The target is a sigma-70 family RNA polymerase sigma factor from Chitinophaga, possibly a single domain of it.

Target sequence: MNDELLQQLADGQASAFTTIYNQYYPELYFLSRHLIGDEAPDVVADVFIRLWTQKKLFESRPHLLGYLRVMTRNACFDHLKKQHRDIQQLQELLHISEQEHEDRYFHEIVEARVFTRIRDEIEELPPHMREVFKLAYIDGLKNAEIADLLQMKDAAVRVRKAEALKILRSSLYRIELIIIMKLIIFPPQ

Starting minibinder: LNFEAKLKGKTFEEGVALFKSETKRLQDVVDEDADDGEVGEDANVLFRIMTFVKSPTLRRYYRNQ

Structure prediction before any mutation:
Amino acid sequence: MNDELLQQLADGQASAFTTIYNQYYPELYFLSRHLIGDEAPDVVADVFIRLWTQKKLFESRPHLLGYLRVMTRNACFDHLKKQHRDIQQLQELLHISEQEHEDRYFHEIVEARVFTRIRDEIEELPPHMREVFKLAYIDGLKNAEIADLLQMKDAAVRVRKAEALKILRSSLYRIELIIIMKLIIFPPQ
Amino acid sequence: LNFEAKLKGKTFEEGVALFKSETKRLQDVVDEDADDGEVGEDANVLFRIMTFVKSPTLRRYYRNQ
């Protein structure tokens, strides 16, 4: 299958590059924006700079898109590594068999693992922190409401929330990276 | 994390209303924490995780009805 646009890209034609940039930039920006926020334009620009300099011949437009998604994912992970120190746990959490990956229920498997992991982490909190955490972030109560319910000072509620979040911090970071990886691999339609 | 249990007996429209109400309440709680630097950042991460879990749960529950 000959695709003239893809051949023109491999030949280094600026018009082909511009056409491909305009066609695919919105999707890569959308994915990157969800992963790394305000730095997304820089990451996507780097991806397109690499595409331009490599002058690679792609077999099809889906092949090109897959390539761009992988480069974008890797660039986002490199950015997140600079912000997060424990990438090894992320790799363990993202280990999903190829058989599960091929199933149409892949999203449900990842989402179930996220749900179970966050629930287990919450239940492992010390009881006094867990009680305040659940009232705040599961039940949606504000500090004053929790203070009244538990017969505590507002400052004590704030301290217990801060302690709970500090204990959970590495787990929350790890879980968010699982979600980010899911969004990269299987973007929302 | 008992959102799916809260969906029992509710129509899809009631489930959407519940999701929106709980998301707003959680956002209000997280906004209260925003003044406290690292606590605010941690709370925002939690907000994104909880919203991520609840939205697909809502969709999956009513698809299976």

Every structure and every change in binding described here is a computer prediction, not a measurement.

Problem. How does the starting design fare with L26M and D28Q in its second helix?

Solution. It ranks about the same, so neither substitution is kept. Met26 rests against the target's Tyr137 as leucine does, suggesting that either hydrophobic side chain suits this ring. Gln28 sits against the target's Lys142, which Asp28 only grazes, without evident benefit.

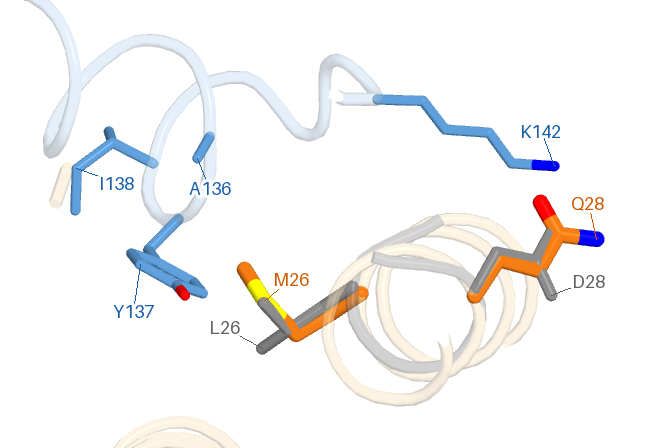
L26M and D28Q near the target's Tyr137 and Lys142, with old side chains gray, new ones orange and target residues blue. Each close-up shows one of several predicted models, with close polar atoms joined by dashes; the text goes by what most predictions agree on, which may be fewer bonds.

Problem. What happens when the starting design receives K6F, D28Y, D33S and D42Y?

Solution. The candidate ranks far worse and cannot be placed reliably on the target. Originally, Asp33 hydrogen-bonds to the target's Tyr137 and pairs with its Lys161, while Asp42 lies against its Leu165 and pairs with its Arg169. Losing these salt bridges is a plausible cause, though the substitutions cannot be judged separately.

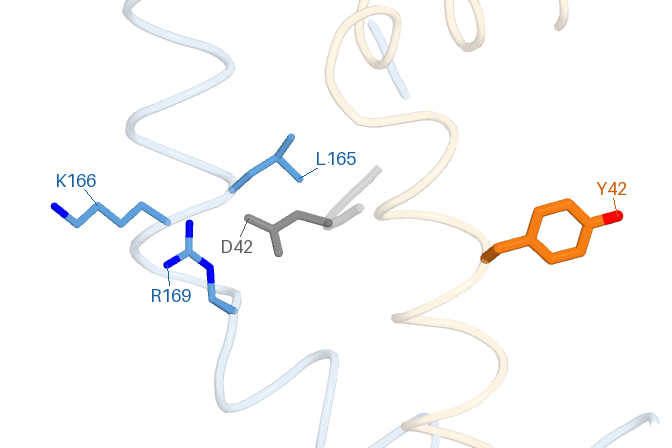
D42Y laid onto the earlier pose, near the target's Leu165, Lys166 and Arg169.

Problem. What do D42Y, V45F, R48N and M50L do to the binder's third helix?

Solution. They make a far poorer predicted binder, with no dependable binding geometry. Asp42 again loses its charge, and Asn48 cannot reproduce the salt bridge from Arg48 to the target's Glu176. Phenylalanine may also be too bulky where Val45 meets the target's Leu172 and Glu176.

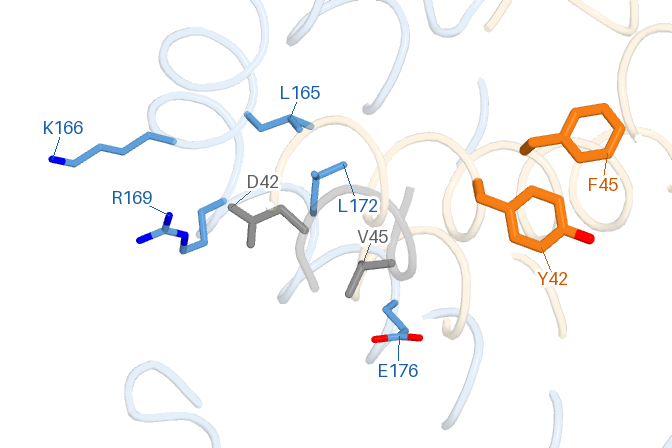
D42Y and V45F laid onto the earlier pose, near the target's Arg169, Leu172 and Glu176.

Problem. How does a candidate with E32Q, E38P, F52A and R60K compare?

Solution. It ranks worse. The binder's Phe52 fits among the target's Glu111, Val114, Ile179 and Lys182, whereas little Ala52 reaches only Ile179. Pro38 and Lys60 give up salt bridges to the target's Arg169 and Glu111, respectively. Gln32 still bonds to the backbone of the target's Asn143 but leaves Lys142. Any of these losses could contribute.

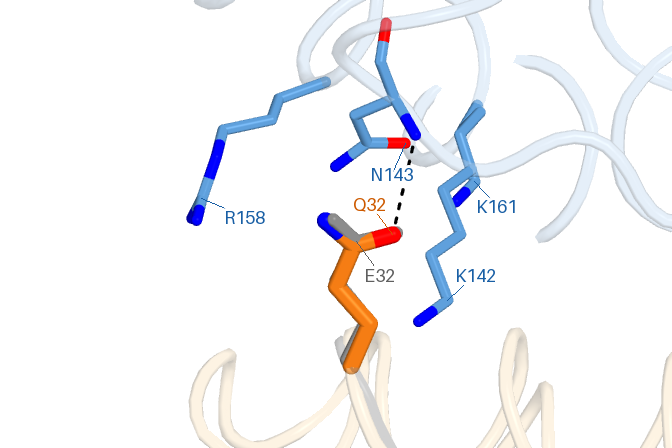
E32Q beside the target's Lys142 and Asn143.

Problem. Are D42E and F52W expected to help or hurt?

Solution. They leave the ranking essentially unchanged and are not adopted. Glu42 preserves the salt bridge to the target's Arg169, and Trp52 has the same neighbors as phenylalanine. The binder's Glu38 switches from Arg169 to the target's Lys166. Retaining an acid at 42 and a large aromatic at 52 seems sufficient.

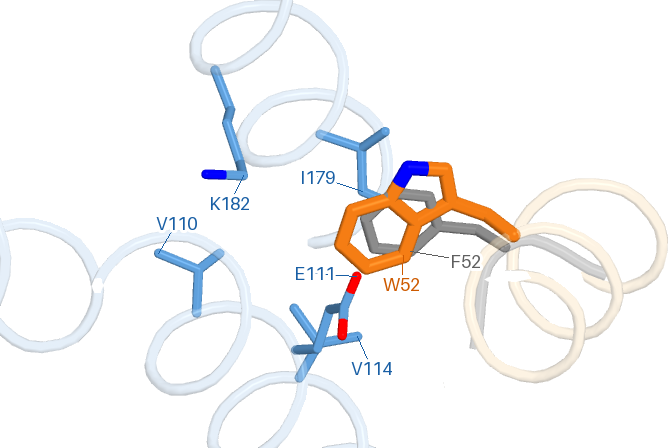
F52W among the target's Glu111, Val114, Ile179 and Lys182.

Problem. What follows from V29M, E32Q, V39L and R48N?

Solution. The candidate ranks far worse, and its position on the target is uncertain. The binder's Val29 normally nestles against the target's Ala136, Tyr137 and Gly140, where methionine may be too long. Val39, beside the target's Ala162, also grows, and positions 32 and 48 lose their charges, so the cause remains open.

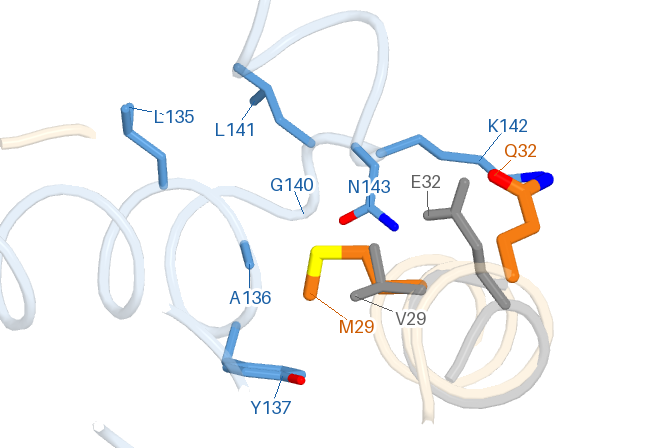
V29M and E32Q laid onto the earlier pose, near the target's Tyr137, Gly140 and Asn143.

Problem. How does the pair D33A and I49V fare?

Solution. It is expected to hurt greatly, and no convincing complex emerges. Ala33 can neither hydrogen-bond to the target's Tyr137 nor pair with its Lys161. Valine also shortens the side chain with which Ile49 reaches the target's hydrophobic Leu172, Ile175 and Ile179. Both candidates lacking Asp33 fare badly, which suggests, without proving, that it matters.

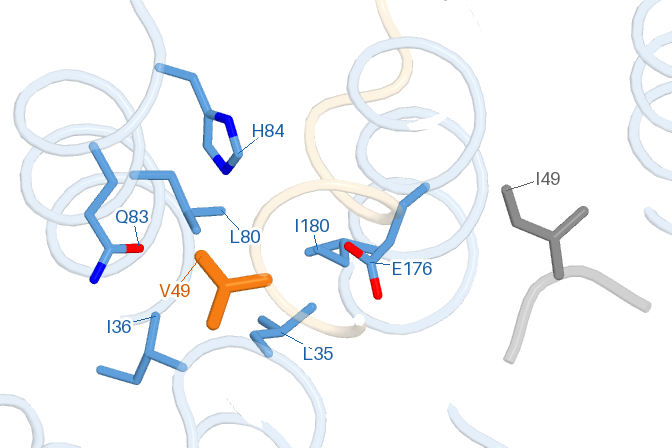
I49V laid onto the earlier pose, with target residues including Leu35, Ile36, Glu176 and Ile180.

Problem. What is the effect of L1K, R25M, E32Q and D42L?

Solution. The result is a far poorer predicted binder whose placement is unreliable. Lys1 introduces charge where leucine touches the target's Phe115, Ile118 and Ile138. Leu42 might suit the target's Leu165 but cannot pair with Arg169, so the missing acid is again a suspect.

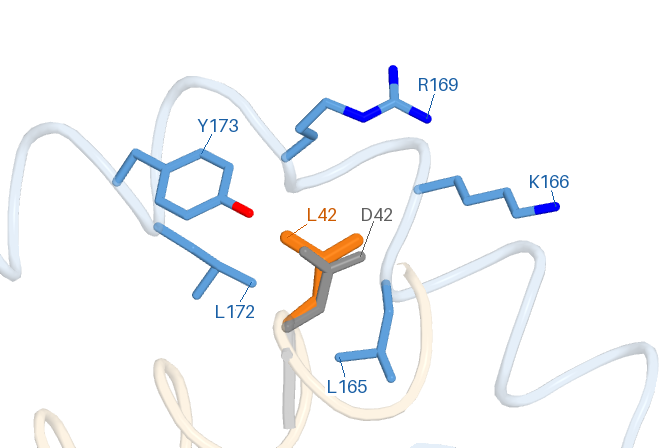
D42L near the target's Leu165 and Arg169.

Problem. Where do S55A and P56A, in the third helix, leave the design?

Solution. It ranks far better and becomes the best design so far, carrying both alanines forward. The contacts do not explain this: position 55 has no lasting target partner before or after, and Ala56 touches the target's Glu111 just as proline does. Alanine favors helices while proline interrupts their backbone hydrogen bonds, so a steadier helix is a reasonable inference.

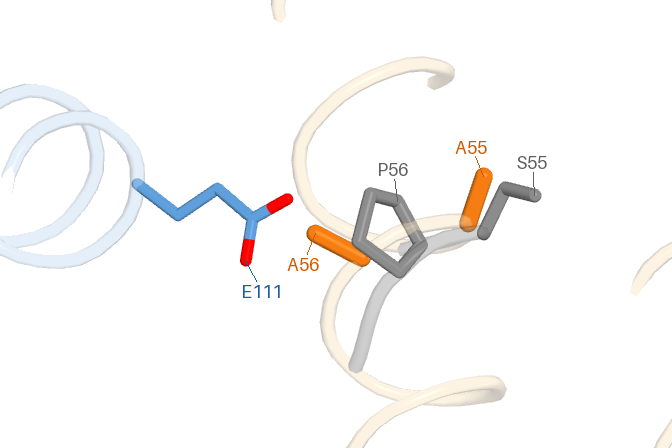
P56A and S55A near the target's Glu111.

Problem. How does this design respond to D28Q, V29G, R48E and R59H?

Solution. It ranks far worse. Gly29 abandons valine's contacts with the target's Ala136, Tyr137, Gly140 and Lys142, and glycine can loosen a helix. His59 loses arginine's salt bridge to the target's Glu111, while Glu48 puts negative charge beside the target's Glu176. Their individual costs are unknown.

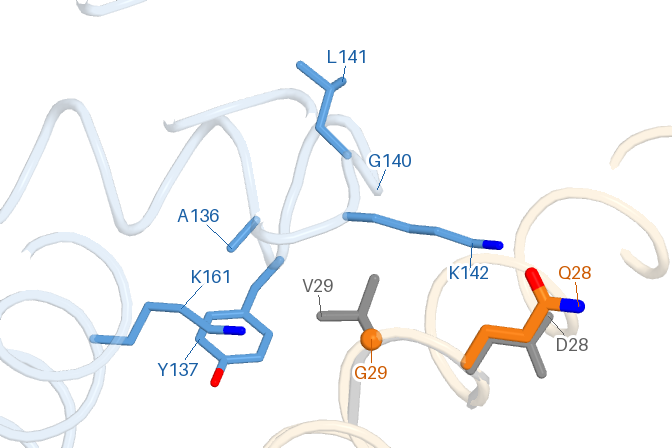
V29G and D28Q near the target's Ala136, Tyr137, Gly140 and Lys142.

Problem. What changes with R25K, E38D, L46I and A56S?

Solution. The ranking hardly moves, and the best design so far stands. Ile46 retains leucine's contacts with the target's Phe133, Tyr137 and Leu172 and adds Leu165. Lys25 hydrogen-bonds to the backbone of the target's Asp139, and Ser56 to its Glu111. These gains may offset Asp38 falling short of the target's Arg169 and the binder's Glu32 losing a hydrogen bond to Asn143.

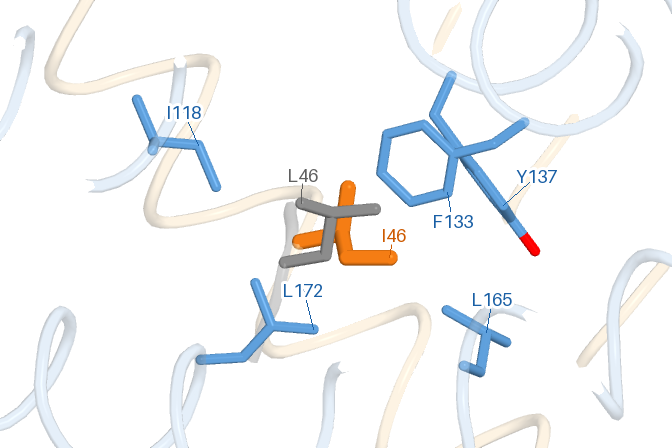
L46I among the target's Phe133, Tyr137, Leu165 and Leu172.

Problem. How do D28S, R48A, I49M and F52H affect predicted binding?

Solution. Together they are expected to hurt. His52 hydrogen-bonds to the target's Glu111 and Lys182 but loses Val114. Met49 trades the target's Leu172 and Ile179 for Ile118, and Ala48 cannot pair with its Glu176. Polar bonds may be poor compensation for hydrophobic packing here.

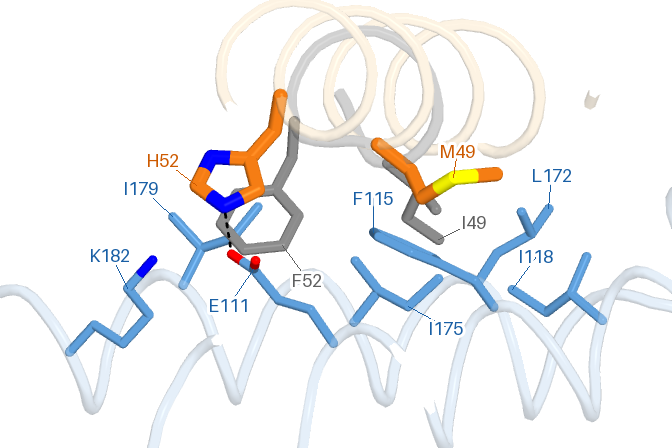
I49M and F52H near the target's Glu111, Ile118, Ile175 and Ile179.

Problem. What comes of L26G, E32N, D42E and V45I?

Solution. The candidate is a poorer predicted binder. Gly26 loses the target's Tyr137, and Asn32 loses glutamate's hold on the target's Lys142 and Asn143. Glu42 and Ile45 keep their predecessors' partners, so the losses at 26 and 32 look likelier causes, despite some new contacts elsewhere.

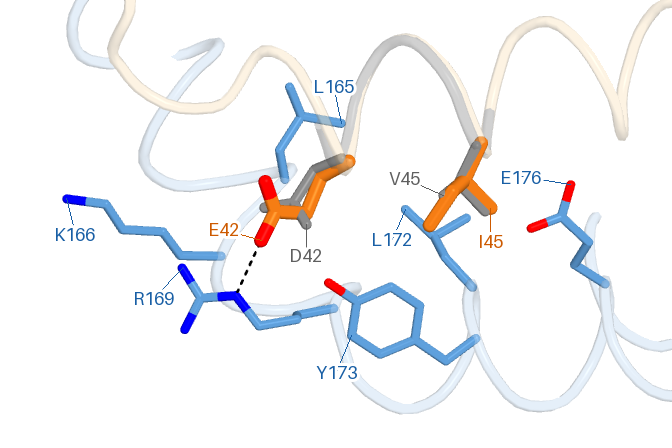
D42E and V45I near the target's Leu165, Arg169, Leu172 and Glu176.

Problem. How do E32D, E38D, E41D and V45I compare with the best design so far?

Solution. They rank about level with it and are set aside. Asp32 exchanges hydrogen bonds to the target's Asn143 for a salt bridge to its Lys142, suggesting that either acid serves. Asp38 again forfeits the pairing with the target's Arg169, which appears dispensable, and Ile45 stays against the target's Leu172 and Glu176.

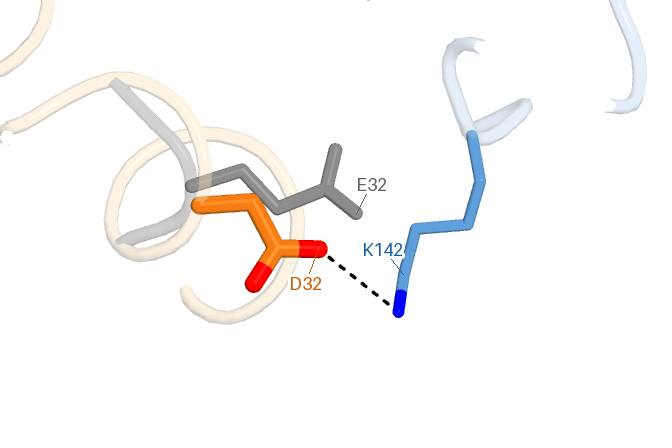
E32D beside the target's Lys142, with the old binder laid onto the new pose.

Problem. What is the outcome of F12Y, D35E, V39M and E41P?

Solution. The candidate ranks better, and all four substitutions are carried forward. Unlike Phe12, Tyr12 engages the target's Asn22 and Gln23, touching both and hydrogen-bonding to their backbone, as its added hydroxyl would allow. Met39 extends valine's contact with the target's Ala162 to Lys161 and Leu165. Glu35 and Pro41 have no persistent partners. The binder also shifts, and its Glu38 loses the salt bridge to Arg169, so no single substitution can take the credit.

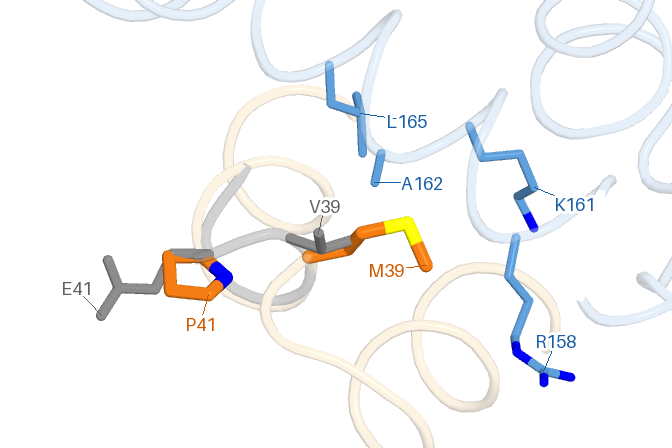
V39M and E41P near the target's Lys161, Ala162 and Leu165, with the old binder laid onto the new pose.

Problem. What do R25H and A55W do to this design?

Solution. They make it rank worse. His25 drops arginine's hydrogen bond to the backbone of the target's Asp139. Where Ala55 brushes the target's Pro26, Trp55 leans on its Pro188 instead. The lost bond or the added bulk could be responsible.

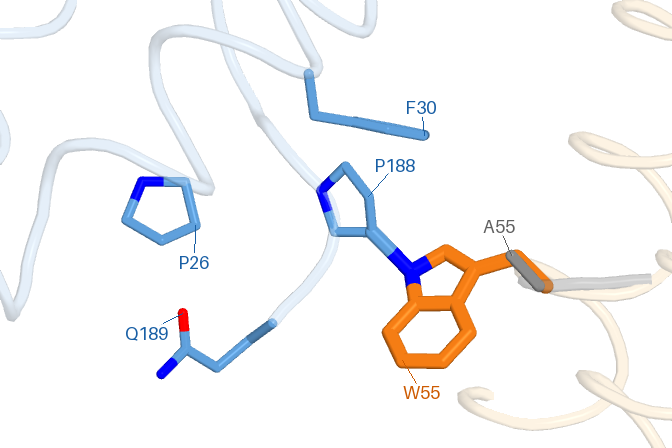
A55W near the target's Pro26, Phe30 and Pro188.

Problem. How does a candidate with L26I, R48E, T51Q and L58Y fare?

Solution. Its predicted binding is about the same, so it is not kept. Ile26 holds the target's Tyr137 and adds Ile138. Glu48 loses the target's Arg33, His34 and Glu176, Gln51 its Tyr29, and Tyr58 its Pro26. New packing by the binder's Leu1, Phe3 and Val53 may compensate. Arg48 thus appears replaceable here, cautioning against blaming it for earlier setbacks.

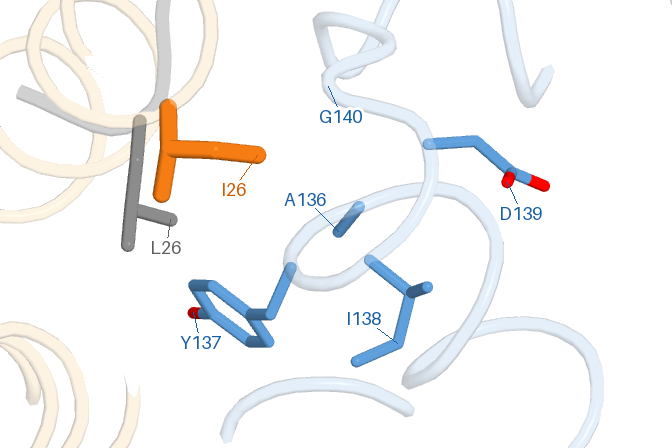
L26I near the target's Tyr137 and Ile138.

The best design overall combines F12Y, D35E, V39M, E41P, S55A and P56A. It ranks far better than the start, and its interface is predicted with confidence.

Final sequence: LNFEAKLKGKTYEEGVALFKSETKRLQDVVDEDAEDGEMGPDANVLFRIMTFVKAATLRRYYRNQ

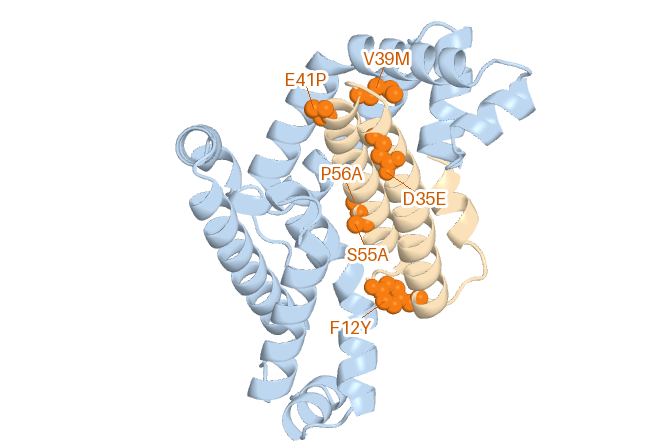
The final complex, with the target pale blue, the binder pale orange and side chains that differ from the start as orange spheres.

The predictions favor a hydrophobic center flanked by acids, though the grouped substitutions leave individual roles tentative. Binder positions 26 and 46 suit aliphatic side chains against the target's Tyr137, with a compact valine at 29. Valine or isoleucine at 45 and isoleucine at 49 cover the target's Leu172, while phenylalanine or tryptophan at 52 spans its Val114 and Ile179. Acids belong at binder positions 32, 33 and 42, facing the target's Lys142, Lys161 and Arg169.

The best-ranked design adds Tyr12 against the target's Asn22 and Gln23, Met39 against its Leu165, and helix-friendly alanines at 55 and 56, where Ser56 also seems tolerated. The predictions disfavor neutralizing those acids, putting glycine at 26 or 29, shrinking the side chains at 49 or 52, and, less certainly, adding much bulk at 29, 45 or 55.